The target is a DUF3168 domain-containing protein from an unclassified Arthrobacter.

Target sequence: MSDALVFPSSRAGLFALIDGTVHEGEPVTACYHLQVDSSASLQGPFPLVHIHGRGGTQGFIDRVERRTIDVYAEGEKAERVLQSITAFICGANIDTPAGFFDSITCDGTPEETDYPSDTLNQATATFMITARPIN

Starting antibody Fv, with VH and VL each numbered sequentially: VH: EVQLLESGGGLVQPGGSLRLSCAASGFTFSHYDMNWVRQAPGKGLEWVSSISSRSGSTYYADSLKGRFTISRDNSKNTLYLQMNSLRAEDTAVYYCARGSFSLPAIWGQGTLVTVSS VL: QSVLTQPPSASGTPGQRVTISCTGTSSNIGEDSRVSWYQQLPGTAPKLLIYGEDIWISGVPNRFSGSKSGTSASLAISGLRSEDFADYYCGTRDKSLRRTVFGGGTRLEIK

All structures and binding outcomes here are computed predictions, not measurements.

## Step 1: VL Arg34Gly

Consider VL Arg34Gly, which is predicted to worsen binding sharply. The arginine, in CDR-L1, only grazes target His50 and His52, yet with glycine the complex cannot be modelled reliably. Such slight contacts do not explain the loss; possibly the side chain supports the neighbouring binder loops. The starting sequence remains the working design.

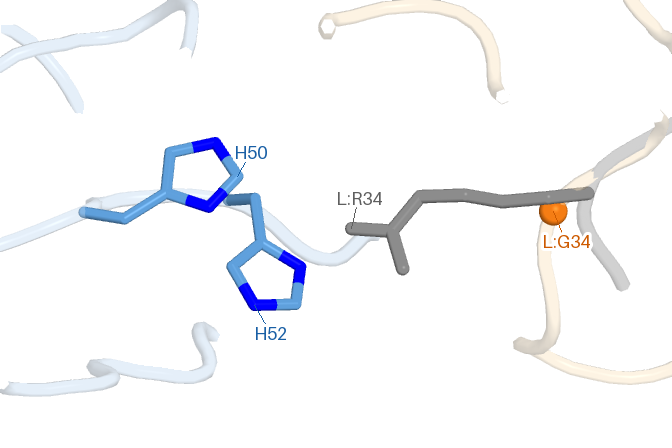
VL Arg34Gly, with the old side chain in gray, the new residue in orange, and target His50 and His52 in blue. The close-ups each come from a single predicted structure, whose polar contacts are dashed; the text goes by what most predictions agree on, which may be fewer bonds.

## Step 2: VL Ser58Tyr

For the binder in complex with the target, VL Ser58Tyr is a predicted affinity-reducing swap. This CDR-L2 serine hydrogen-bonds to target Gln35, engages the Val36 backbone through both its backbone and its hydroxyl, and rests against Asp37. Tyrosine yields no trustworthy binding geometry, so it is only an inference that the ring is too bulky here. Serine stays.

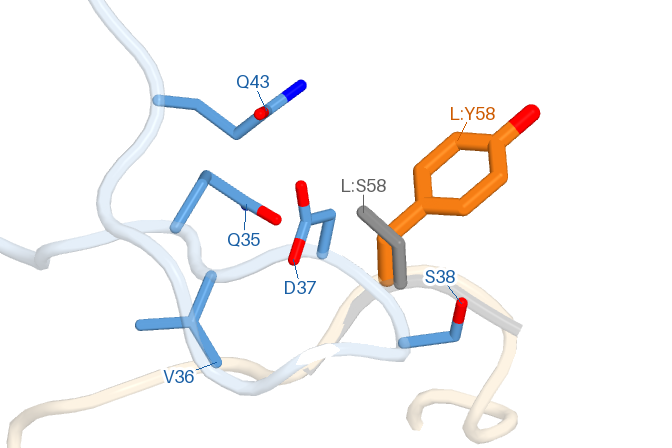
VL Ser58Tyr beside target Gln35, Val36, Asp37, Ser38 and Gln43.

## Step 3: VL Asp54Pro

When you put VL Asp54Pro into the binder, predicted affinity falls steeply. The aspartate, in CDR-L2, pairs its backbone with that of target Leu34 and lies against target His50, to which it hydrogen-bonds. The proline variant cannot be placed with confidence. Proline lacks both an amide hydrogen and a carboxylate and restricts the backbone, so it plausibly disrupts this arrangement. The swap is dropped.

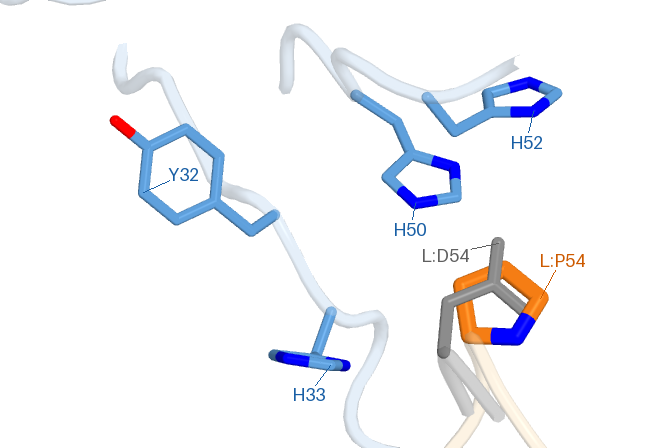
VL Asp54Pro with target Tyr32, His33, His50 and His52.

## Step 4: VH Thr28Val

Under VH Thr28Val, computed affinity goes up. The CDR-H1 threonine hydrogen-bonds to target Asp118 through both backbone and side chain. Valine keeps the backbone bond and trades the hydroxyl's bond for packing, while VH Tyr32 gains a hydrogen bond to the Asp118 backbone. The hydroxyl appears dispensable, and the gain may reflect a closer fit of CDR-H1 against this target loop. The working design now carries VH Val28.

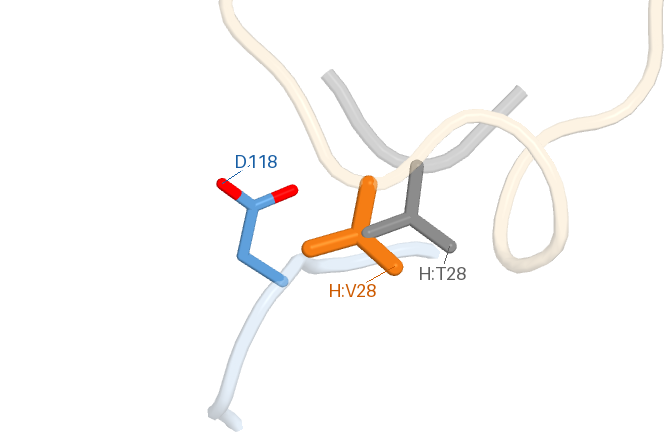
VH Thr28Val next to target Asp118.

## Step 5: VH Ser100Leu

Consider VH Ser100Leu, which is expected to improve binding. Serine at this CDR-H3 position just brushes target Ala40. Leucine also reaches target Val36, though its contact remains light, and neighbouring VH Phe101 now settles against target Tyr72. A larger nonpolar side chain may suit these hydrophobic surroundings or help position the phenylalanine. VH Leu100 joins Val28 in the working design.

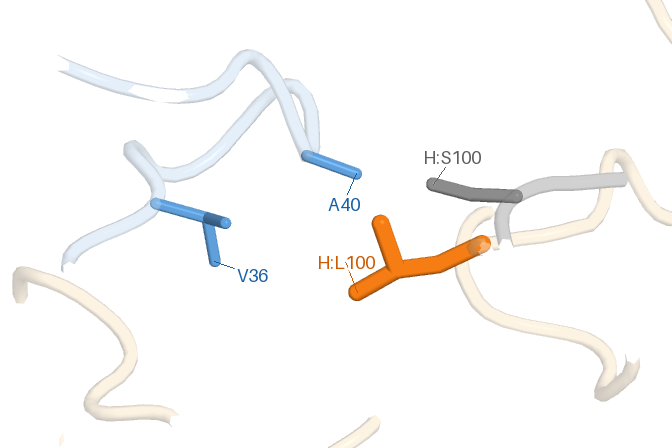
VH Ser100Leu near target Val36 and Ala40.

## Step 6: VL Trp56Glu

In the modelled complex, VL Trp56Glu is an affinity-neutral swap. The CDR-L2 tryptophan leans on target His33, while its backbone bonds to Gln35 and pairs with Leu34 and Val36. Glutamate preserves the pairing and the His33 contact, and engages Gln35 with its side chain. VL Ser58 meanwhile loses its side-chain bonds to target Gln35 and Val36. The backbone pairing seems to matter more than the ring. The working design keeps tryptophan.

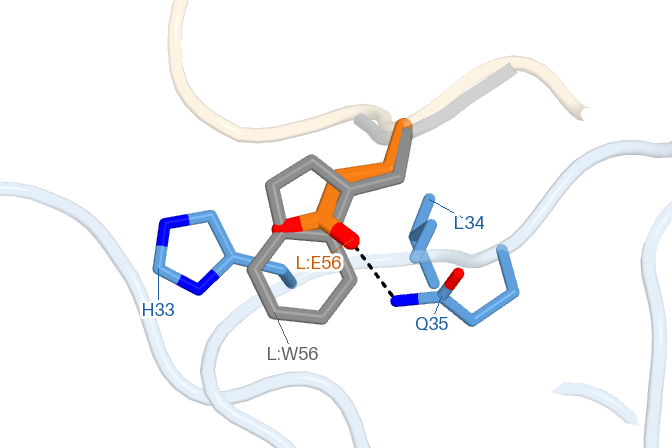
VL Trp56Glu alongside target His33, Leu34 and Gln35.

## Step 7: VL Trp56Phe

When you put VL Trp56Phe into the binder, predicted affinity holds. Phenylalanine sits against target His33 and Gln35 and retains the backbone pairing with Leu34 and Val36. The backbone bond to Gln35 disappears, as do the same VL Ser58 bonds as before. Similar results from such different side chains suggest that this position works mainly through its backbone. Tryptophan again stays.

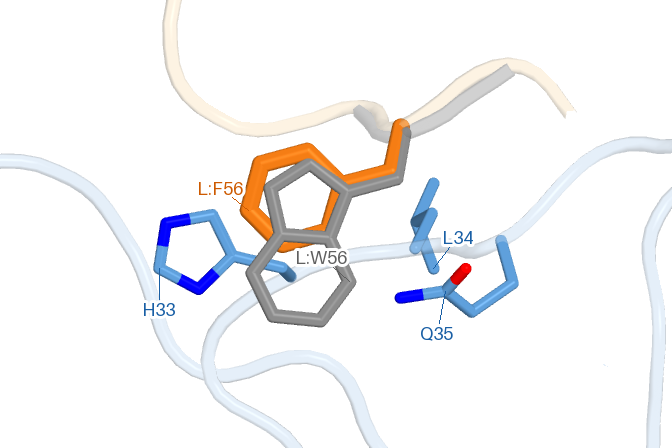
VL Trp56Phe alongside target His33, Leu34 and Gln35.

## Step 8: VH Ser102Gly

Under VH Ser102Gly, modelled affinity goes down. Neither residue makes lasting contact with the target, so contacts do not account for the result. Glycine may loosen CDR-H3 right beside VH Phe101, which does engage the target. Serine is retained.

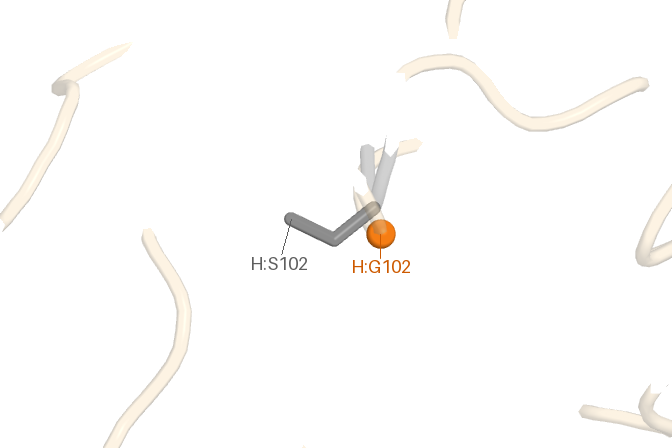
VH Ser102Gly, with no target residue near enough to be drawn.

## Step 9: VH Tyr32His

Consider VH Tyr32His, which is predicted to weaken binding. In the working design, this CDR-H1 tyrosine lies against target Pro116 and Ser117 and hydrogen-bonds to both the backbone and side chain of Asp118. Histidine only skims these residues, probably because it is too short. A new bond from VH Arg54 to the backbone of target Thr113 apparently fails to compensate, and tyrosine stays.

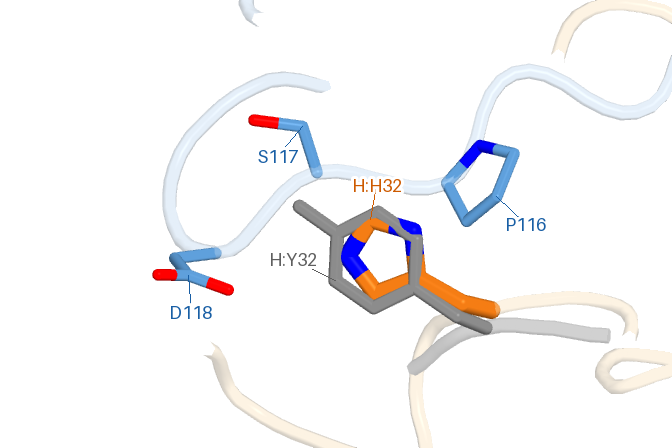
VH Tyr32His with target Pro116, Ser117 and Asp118.

## Step 10: VH Val28Arg

For the bound Fv, VH Val28Arg is computed to be affinity-neutral. Arginine keeps valine's backbone bond and packing with target Asp118 and adds a hydrogen bond to that residue's backbone. No salt bridge appears despite the opposite charges, and the added bond brings no evident benefit. Valine remains in the working design.

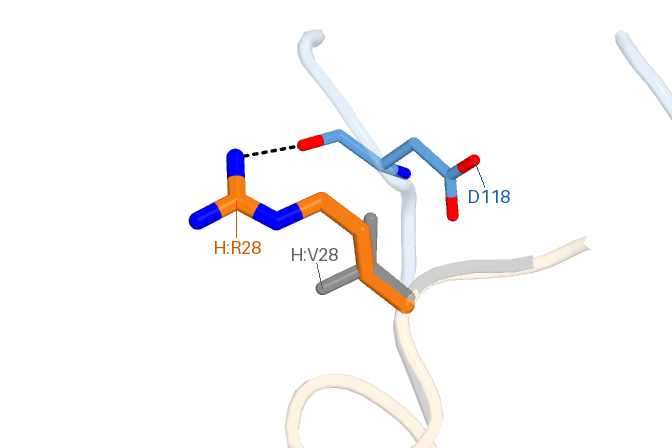
VH Val28Arg next to target Asp118.

## Step 11: VL Glu31Lys

When you put VL Glu31Lys into the binder, expected affinity is about the same. The CDR-L1 glutamate has only glancing contact with target Arg54 and Gly55. Lysine brings a positive charge close to target Arg66, which could be repulsive, but a flexible side chain at the rim may be screened by solvent. Glutamate is kept.

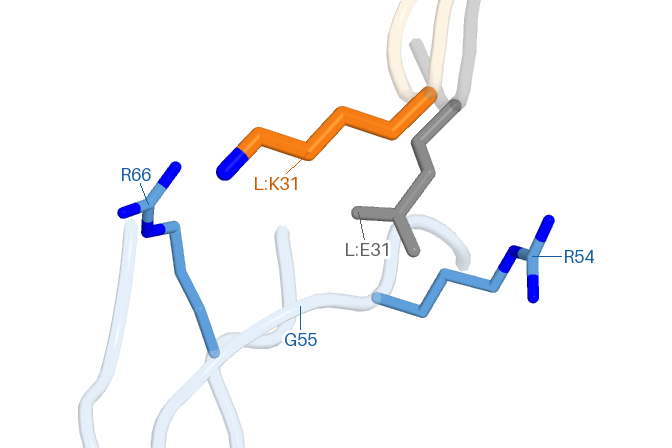
VL Glu31Lys near target Arg54, Gly55 and Arg66.

## Step 12: VL Ile55Phe

Under VL Ile55Phe, predicted affinity holds steady. Either side chain at this CDR-L2 position nestles against target Leu34 and Val36, but with phenylalanine, VH Phe101 loses its contact with Leu34. The larger ring may simply take over hydrophobic surface that was already covered. Isoleucine stays.

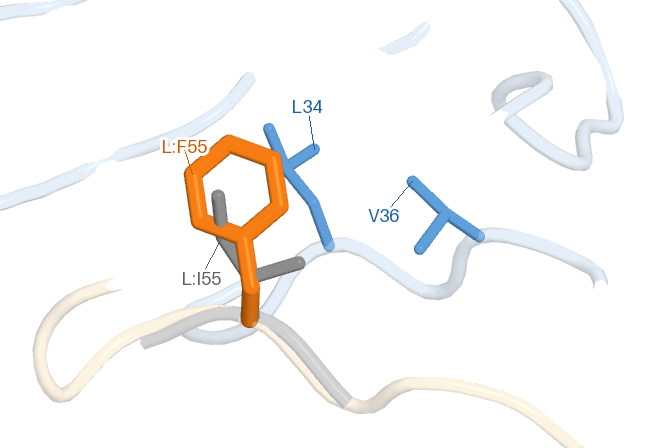
VL Ile55Phe beside target Leu34 and Val36.

## Step 13: VH Val28Tyr

Consider VH Val28Tyr, which is predicted to leave binding much as it is. Like valine and arginine, tyrosine rests against target Asp118 and bonds to it through the backbone. That shared arrangement, more than size or charge, seems to be what counts here. The working design keeps valine.

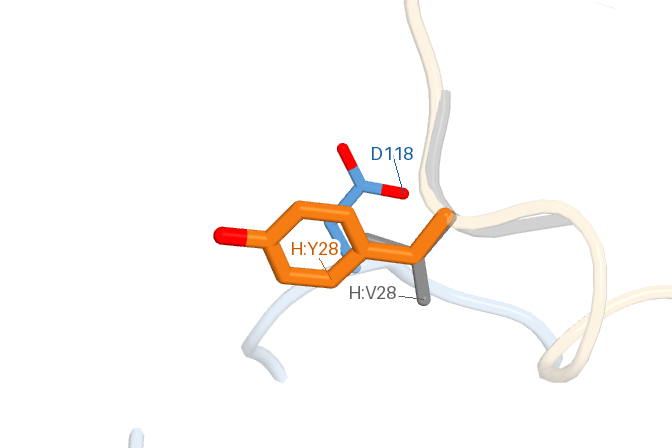
VH Val28Tyr next to target Asp118.

## Step 14: VL Ser58Asn

In the computed complex, VL Ser58Asn is an affinity-neutral change. Asparagine preserves serine's hydrogen bond to target Gln35, backbone pairing with Val36 and contact with Asp37. It adds packing against Gln35 and Val36, while the hydroxyl's bond to Val36 and the VL Trp56 backbone bond to Gln35 are lost. Set beside the tyrosine result, this suggests a preference for compact polar residues. Serine is retained.

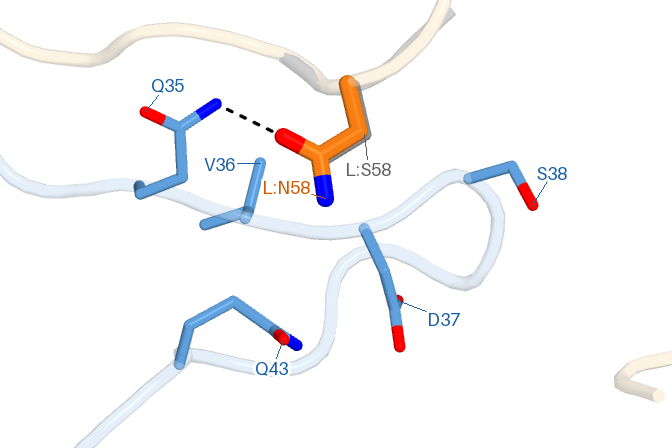
VL Ser58Asn beside target Gln35, Val36, Asp37, Ser38 and Gln43.

## The resulting design

The best design overall carries VH Thr28Val and VH Ser100Leu, with VL unchanged. It is predicted to bind far better than the start, and its interface is modelled with confidence.

Final sequence: VH: EVQLLESGGGLVQPGGSLRLSCAASGFVFSHYDMNWVRQAPGKGLEWVSSISSRSGSTYYADSLKGRFTISRDNSKNTLYLQMNSLRAEDTAVYYCARGLFSLPAIWGQGTLVTVSS VL: QSVLTQPPSASGTPGQRVTISCTGTSSNIGEDSRVSWYQQLPGTAPKLLIYGEDIWISGVPNRFSGSKSGTSASLAISGLRSEDFADYYCGTRDKSLRRTVFGGGTRLEIK

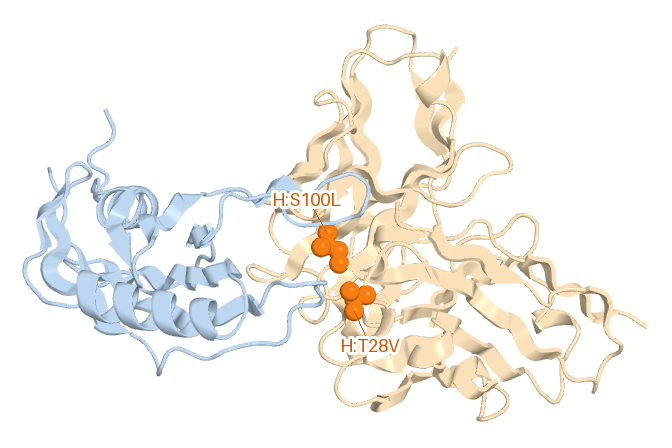
The whole final complex, with the target in pale blue, the binder in pale orange, and the VH Val28 and Leu100 side chains as orange spheres.

## What this target wants

The predictions favor a CDR-L2, VL positions 54 to 58, that pairs its backbone with the target strand from Leu34 to Val36. Keep VL Asp54 against target His50, a hydrophobic residue at VL 55, and a compact polar one at VL 58. VL 56 accepts aromatic or acidic side chains with the pairing intact.

On the target loop from Asp114 to Asp118, they favor the reach of VH Tyr32 and a VH 28 side chain that packs against Asp118: valine, or comparably arginine or tyrosine. VH His31 also hydrogen-bonds to this loop, and VH Arg54 forms a salt bridge with target Asp114, though neither is tested by a swap.

In CDR-H3, leucine is favored over serine at VH 100. Its untested neighbours also carry the modelled interface: VH Phe101 meets target Leu34, Tyr72 and Tyr115, while VH Arg98 and Ile106 engage the target loop around Ser39.

The predictions argue most strongly against proline at VL 54 and glycine at VL 34, and also against tyrosine at VL 58, histidine at VH 32 and glycine at VH 102. As the glycine swaps suggest, a residue with little target contact is not necessarily safe to trim.